# Designing a nanobody against a colicin D immunity protein domain

The nanobody covers a mostly helical surface on its target, a colicin D immunity protein domain-containing protein from Mycobacteriales. Exposed phenylalanines lie there among many acidic side chains and a few basic ones. All structures and outcomes here come from computational prediction, and real binding may differ.

Target sequence: MTHQNNAEPQGLTLYEDILRRFISGEIDAPTFESEYLTTFKSEKTRFGPPVFDLLDALFADVDDYVADAQLRAEAGGLDDEQLRQRASATYRRLFTER

Starting nanobody: QVQLQESGGGLVQPGGSLRLSCAASGFTFRSSAMSWVRQAPGEGREWVSDISRRGKFTFYADSVKGRFTIARDNVKNTLYLLMDSLKSDDTAVYYCARRRDFYPEPLDNIDHWGQGTQVTVSS

Predicted starting complex, target first:
């Protein structure tokens, strides 16, 4: 037995679903923002540092997302594709990379 | 030099309201998540609320949900806590705090604390 995956808390399963649907294009960036926030705000699990750091970094990216191009040109921030790239990297590290 | 200076505390009757302010200087305020934390006499520090860098996301302890509102003004470099429906249990010193991370609640990721402002709720 080389590795035992931790039993995933219900909250981490929800993150997998949200991320996969955004990466695939099933949901758009504003919908992803809303669902990520809802899941993050209701999170009861105390994840260890590797998982915590990844979720925290992605939350910072979601906060930095600015849907309106004119506002983004004035104030900076991520666009839809940049956010999707950040989500894809997070998904890889949480669910496919070891 | 990072400075966080709270103000707006005072004596208020139960059911009353206060607005706390925190003037921030010495760092790029808009790049940090911020917290309010309180400490009642003889007790440990209790997390109250967090706000994300842009203010899009806010988080509250269960004990204050629906009564307190955190806000920030990134132009004026000021953090706020609007407190409504105050109770005697809200009596505490309230601290403005800067977070290293963006994940809400844990106090061990706070890297700077203000001086605190006293809020006293008494009939």
């Amino acid at each position: 037995m080389t590795h035992q995956n931790n039993a995933e808390p219900q909250g981490l399963t929800l993150y997998e679903d949200i991320l996969r649907r955004f990466i695939s294009g099933e949901i758009d960036a504003p919908t992803f923002e809303s669902e990520y926030l809802t899941t993050f705000k209701s999170e009861k699990t105390r994840f260890g540092p590797p998982v915590f750091d990844l979720l925290d970094a992605l939350f910072a990216d979601v906060d930095d997302y600015v849907a309106d191009a004119q506002l983004r040109a004035e104030a900076g921030g991520l666009d839809d594709e940049q956010l999707r790239q950040r989500a894809s990297a997070t998904y890889r590290r949480l669910f496919t990379e070891r | 030099q990072v400075q966080l200076q709270e103000s707006g505390g005072g004596l208020v009757q139960p059911g009353g309201s206060l607005r706390l302010s925190c003037a921030a200087s010495g760092f790029t305020f808009r790049s940090s998540a911020m917290s309010w934390v309180r400490q009642a006499p003889g007790e440990g520090r209790e997390w109250v609320s967090d706000i994300s860098r842009r203010g899009k996301f806010t988080f509250y302890a269960d004990s204050v949900k629906g009564r307190f509102t955190i806000a920030r003004d990134n132009v004026k470099n000021t953090l706020y806590l609007l407190m409504d429906s105050l109770k005697s249990d809200d009596t505490a010193v309230y601290y403005c705090a800067r977070r290293r991370d963006f994940y809400p609640e844990p106090l061990d990721n706070i890297d700077h604390w203000g001086q605190g402002t006293q809020v006293t709720v008494s009939s």

Numbering is sequential along each chain, not by an antibody scheme. Substitutions are always in the binder, and each mutant is built on the baseline, the best design so far.

## R54N + F57V

Problem: In CDR2, R54 forms a salt bridge with target D64, while F57 rests against target L37, F59, V62 and D63. What do asparagine and valine do here?

Solution: Computed binding goes down sharply, and the baseline stays. The mutant cannot be placed reliably, but losing both a charge pair and a large ring is a plausible cause.

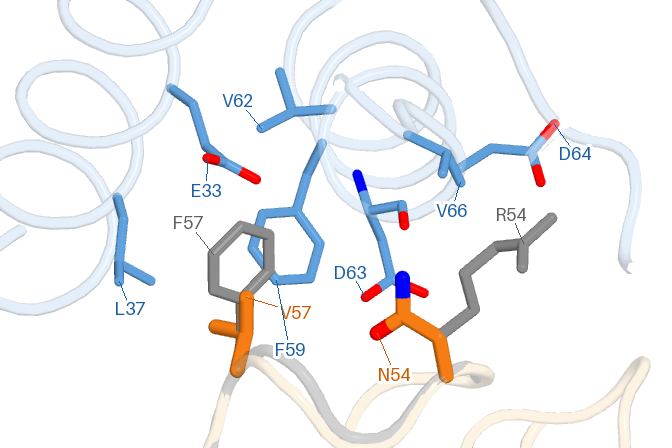
R54N + F57V laid onto the earlier pose near target L37, F59, D63 and D64, with old side chains gray, new ones orange and target residues blue. These views use one predicted model apiece and draw its polar contacts as dashes; the text goes by what most predictions agree on, which may be fewer bonds.

## F102I + P106R

Problem: In CDR3, F102 touches target F59 and hydrogen-bonds through its backbone to target D56; P106 has no steady partner. How do isoleucine and arginine compare?

Solution: Predicted binding is essentially unchanged, and neither is kept. I102 preserves the old contacts and adds target F40, while R106 meets the similarly charged target R46. The effects may cancel.

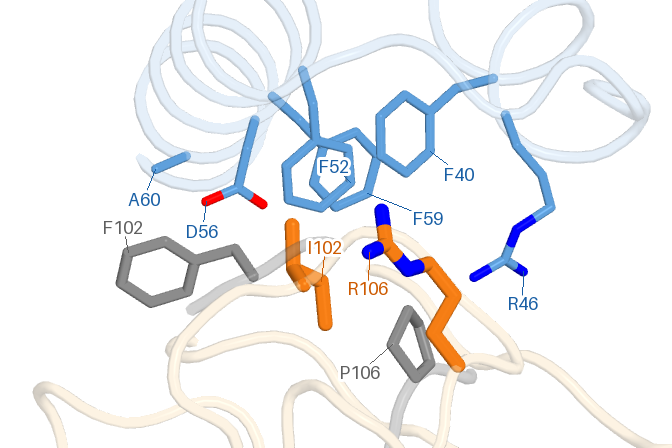
F102I + P106R with target F40, R46, D56 and F59.

## R54K + F57V

Problem: Lysine replaces the arginine paired with target D64, and valine replaces the ring beside target L37 and F59. What follows?

Solution: This is a poorer predicted binder and is dropped. Its pose is uncertain. Since position 54 stays positive, suspicion falls on the missing ring, although neither substitution is tested alone.

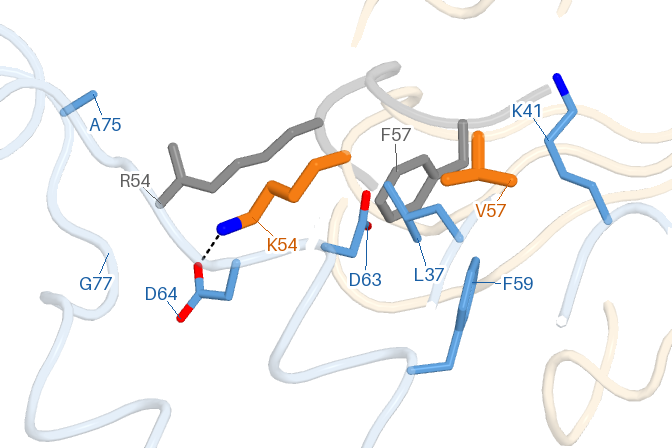
R54K + F57V with target L37, F59, D63 and D64.

## K56Y + F59K

Problem: In CDR2, K56 pairs with target E33 and hydrogen-bonds to the target backbone at V62 and Y65. Binder F59 contacts target F40, K41 and F59. How do tyrosine and lysine fare?

Solution: The pair is expected to reduce affinity greatly and is discarded. No dependable pose emerges. Tyrosine probably cannot replace lysine's charged network, and K59 would bring charge to a largely hydrophobic patch.

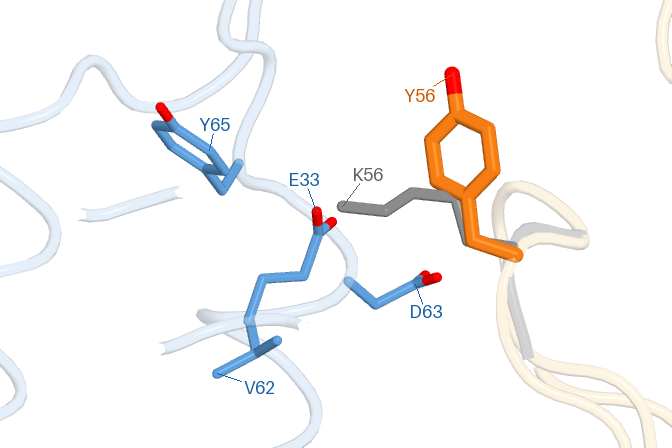
K56Y laid onto the earlier pose beside target E33, V62, D63 and Y65.

## F102M + Y103R

Problem: F102 lies against target F59, and Y103 against target F40 and F52; both backbones bond to target D56. What happens with methionine and arginine?

Solution: Computed binding goes up greatly, making this the baseline. M102 retains the old contacts, reaches target F40 and adds a backbone hydrogen bond to target K41. R103 touches target F52, despite the nearby positive target R46. Binder F57 and P104 gain contacts with target E33 and K41, respectively. Flexible side chains may let CDR3 settle better, but the credit belongs to the pair.

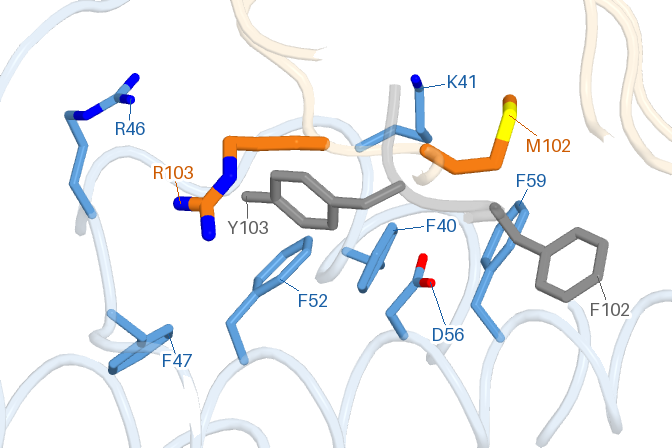
F102M + Y103R with target F40, K41, R46, F52 and F59.

## K56L + M102W

Problem: K56 bridges to target E33, and M102 lies against target F40 and F59. What is the effect of leucine and tryptophan?

Solution: Predicted binding is much reduced, so the baseline holds. The pose is unresolved, but leucine cannot form lysine's polar bonds, and tryptophan may be too bulky.

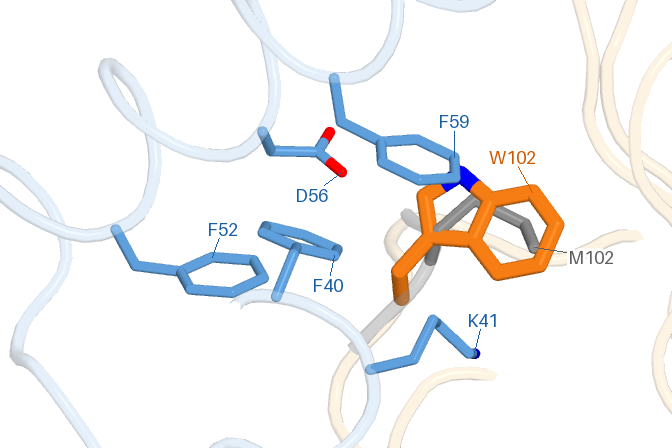
M102W laid onto the earlier pose near target F40, D56 and F59.

## K56N + D108E

Problem: K56 pairs with target E33, and D108 in CDR3 with target R46. How do asparagine and glutamate perform?

Solution: They are computed to be unfavorable and are not kept. E108 preserves its salt bridge, whereas N56 bonds only to target D63. The lost links to target E33, V62 and Y65 are the likelier cause.

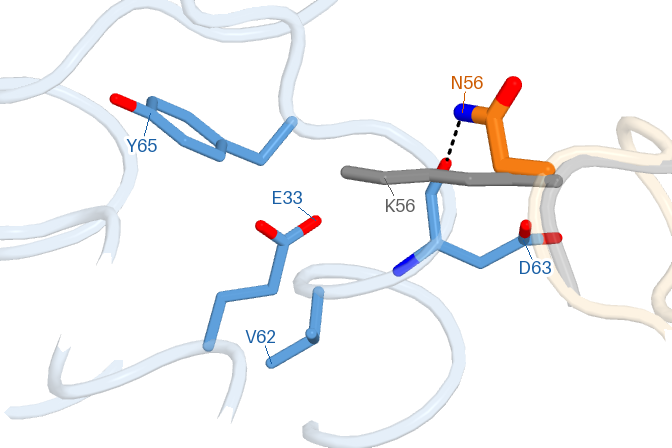
K56N with target E33, V62, D63 and Y65.

## F57I + R103Y

Problem: F57 spans target E33, L37, F59, V62 and D63, while R103 touches target F52. What comes of isoleucine and a return to tyrosine?

Solution: Computed binding goes down, leaving the baseline in place. Y103 and binder R54 gain hydrogen bonds to the target backbone, but I57 no longer reaches target E33 or V62. Binder F59 also loses target L37, and M102 its bond to target K41. These losses apparently outweigh the gains.

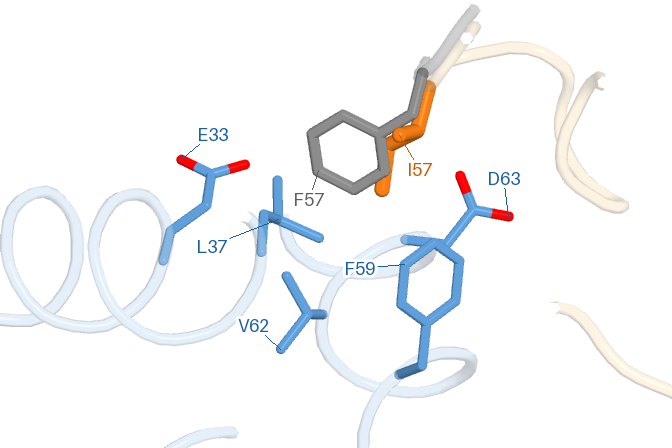
F57I with target E33, L37, F59 and V62.

## R53D + F59D

Problem: The backbone of R53 in CDR2 bonds to target D63, and binder F59 contacts target L37, K41 and F59. What if both become aspartate?

Solution: The mutant is a far poorer predicted binder and is set aside. D53 keeps the backbone bond but puts negative charge beside target D63, and D59 only grazes target K41. Repulsion and lost hydrophobic contact probably both contribute.

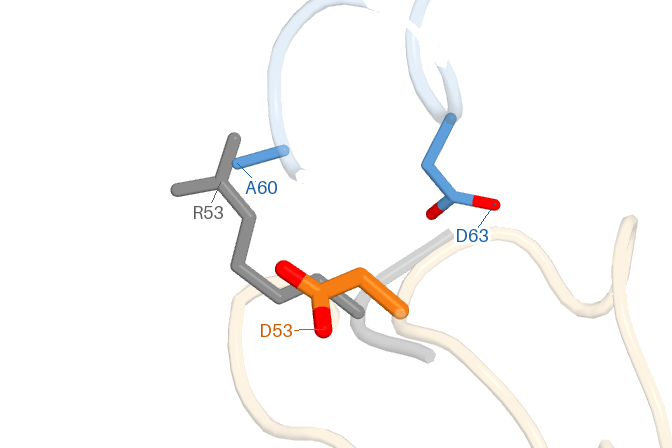
R53D with target A60 and D63.

## D101N + P106D

Problem: In CDR3, D101 touches target F52, while P106 makes no lasting contact. What results from asparagine at 101 and aspartate at 106?

Solution: Predicted binding is improved, and both are carried forward. N101 adds contact with target D56. D106 pairs with target R46 as binder E105 and D108 give up their bridges to it, and M102 loses its bond to target K41. Moving negative charge from an acidic neighborhood toward a basic one plausibly helps.

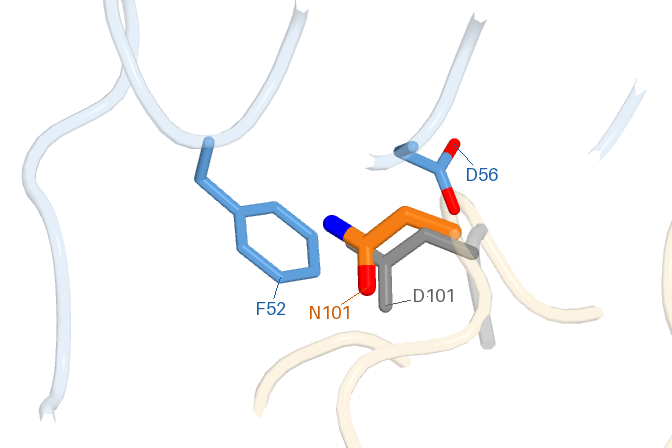
D101N with target F52 and D56.

## R54H + K56F

Problem: R54 and K56 form salt bridges with target D64 and E33, respectively. How does the design respond to histidine and phenylalanine?

Solution: The pair is computed to be highly unfavorable and is dropped. With no trustworthy pose, the likely explanation is that CDR2 loses positive charges facing an acidic surface.

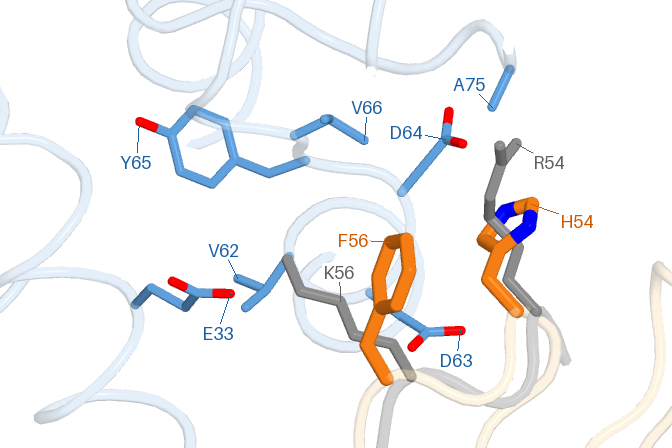
R54H + K56F with target E33, D63, D64 and Y65.

## A33P + R53Q

Problem: A33 in CDR1 has no steady target contact, and R53 bonds to target D63 through its backbone. What do proline and glutamine change?

Solution: They are expected to enhance affinity and join the baseline. Contacts at both positions stay the same, so they do not explain the gain.

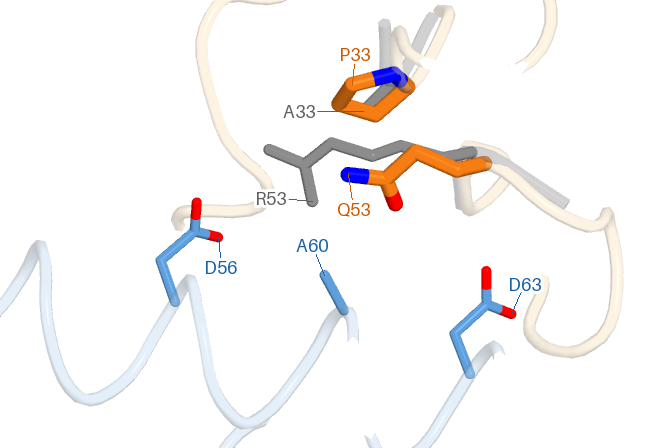
A33P + R53Q with target D56, A60 and D63.

## S31D + S52T + R54K + P104I

Problem: S31 in CDR1 has no steady partner, S52 in CDR2 hydrogen-bonds to target D63, R54 pairs with target D64, and P104 touches target K41. How do aspartate, threonine, lysine and isoleucine fare together?

Solution: Computed binding goes up, and all four are kept. T52 retains the hydrogen bond and adds contact with target F59. K54 touches target D63 and D64 without the salt bridge, I104 still meets target K41, and D31 stays unengaged. Threonine's extra methyl group may help, though its effect is not isolated.

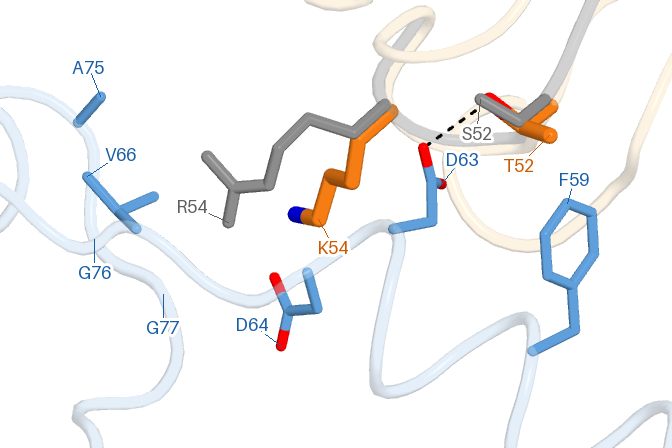
S52T + R54K with target F59, D63 and D64.

## R100E + N101Y

Problem: In CDR3, R100 just brushes target D56, while N101 contacts target F52 and D56. What is expected of glutamate and tyrosine?

Solution: Predicted binding is strongly reduced, and the baseline stands. Neither new residue holds contact with target D56. Binder F59 also loses target F59, and R103 a hydrogen bond to the backbone of target F47. An added acid near target D56 and a bulky ring may displace the loop.

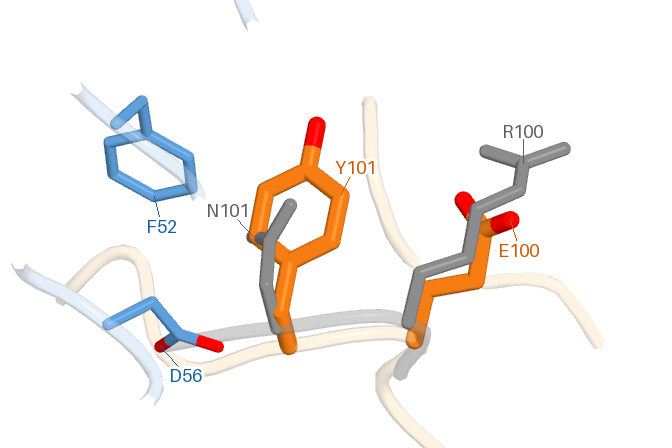
R100E + N101Y with target F52 and D56.

## K56H + R103I

Problem: K56 links target E33, V62 and Y65, while R103 lies along target R46 and F52 and bonds to target F47. What happens with histidine and isoleucine?

Solution: This much poorer predicted binder is not retained. Its placement is uncertain, but both shorter, largely uncharged side chains seem unlikely to reproduce the old polar bonds.

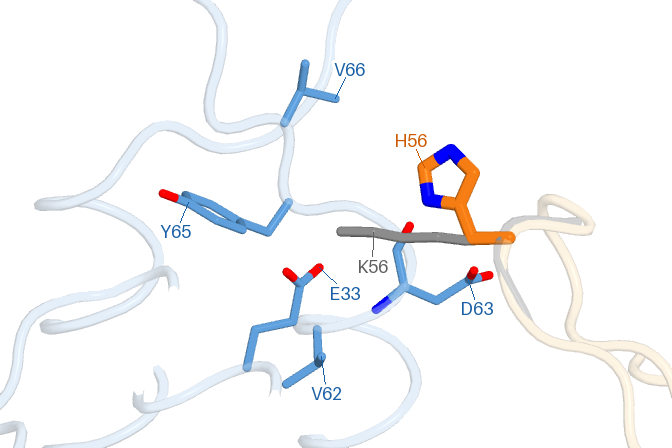
K56H with target E33, V62, D63 and Y65.

## F57Y + M102Y

Problem: F57 covers the patch around target L37 and V62, and M102 meets target F40 and F59. What does tyrosine do at both sites?

Solution: Computed binding goes down steeply, and neither is kept. Y57 gains a hydrogen bond to target E33 and Y102 reaches target A60, yet binder F59 loses target F59 and N101 loses target D56. The added bulk may push neighboring residues out of position.

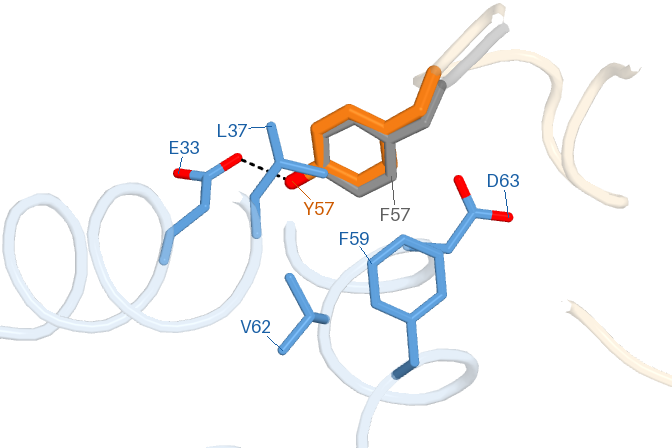
F57Y with target E33, L37, F59 and V62.

## K54G + R103G

Problem: K54 rests against target D63 and D64, and R103 engages target R46, F47 and F52. What if both become glycine?

Solution: The change is expected to reduce affinity substantially and is discarded. Both positions make only backbone bonds. Binder M102 regains its bond to target K41 but loses target F40, and I104 leaves target K41. Lost packing and looser loops are likely causes.

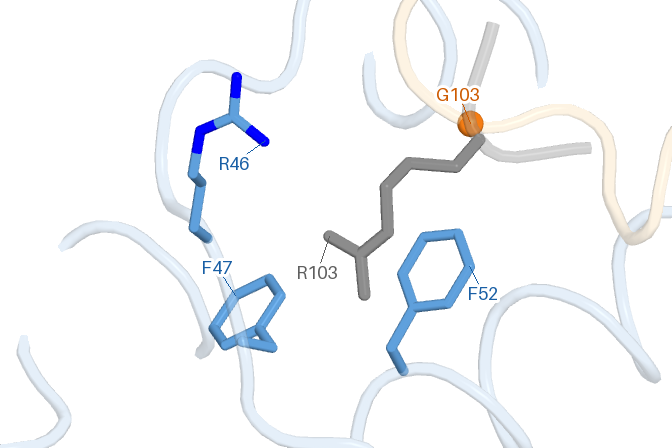
R103G with target R46, F47 and F52.

## N101D + M102F

Problem: N101 touches target F52 and D56, and M102 touches target F40 and F59. What does restoring the starting aspartate and phenylalanine do?

Solution: The reversal is computed to be very unfavorable, so the baseline remains. F102 makes the same contacts as methionine, while D101 loses target D56 and sits near target D53. Charge repulsion is a reasonable inference, though the rigid ring may contribute.

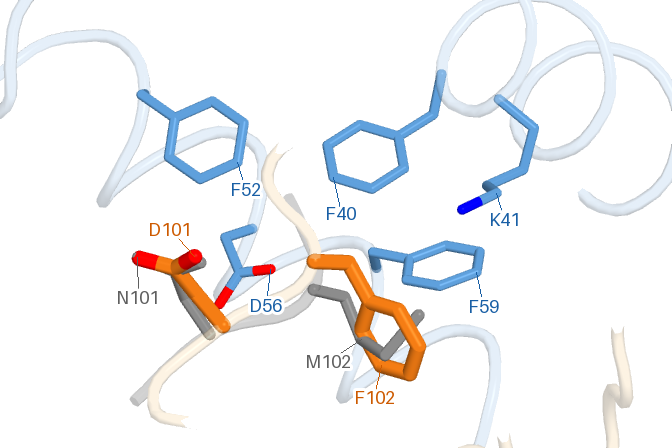
N101D + M102F with target F40, F52, D56 and F59.

## What this target wants from a binder

The best design carries S31D + A33P + S52T + R53Q + R54K + D101N + F102M + Y103R + P104I + P106D. It is a far better predicted binder than the starting nanobody, with a confidently modelled interface.

Final sequence: QVQLQESGGGLVQPGGSLRLSCAASGFTFRDSPMSWVRQAPGEGREWVSDITQKGKFTFYADSVKGRFTIARDNVKNTLYLLMDSLKSDDTAVYYCARRRNMRIEDLDNIDHWGQGTQVTVSS

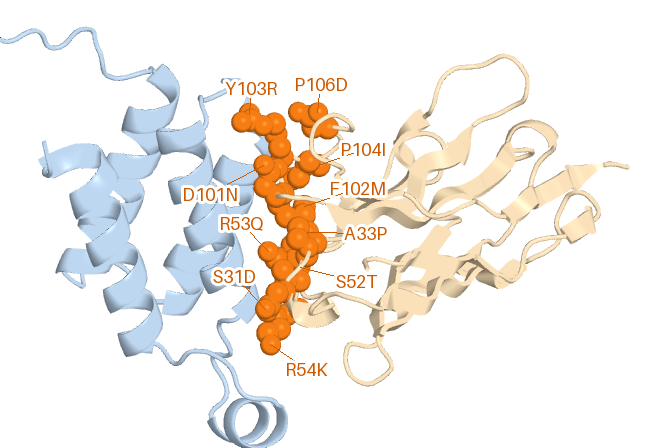
The final complex, with the target pale blue, the binder pale orange and side chains that differ from the start as orange spheres.

In CDR2, the predictions favor lysine at 56, reaching target E33 and the backbone of target V62 and Y65, and phenylalanines at 57 and 59, covering target L37 and F59. Every mutant that alters one of these has poorer predicted binding, though each also carries another substitution. Target D63 is held by a small hydroxyl side chain at binder position 52 and by the backbone of positions 53, 54 and 56.

In CDR3, they favor a neutral amide at 101 beside target D56, flexible methionine at 102 against target F40 and F59, long arginine at 103 reaching target F47 and F52, and an acid at 106 facing target R46.

Judging from combined substitutions, the predictions disfavor acids at binder positions 53, 59, 100 and 101, aromatic bulk at 102, glycines at 54 and 103, and giving up the ring at 57 or the charge at 56.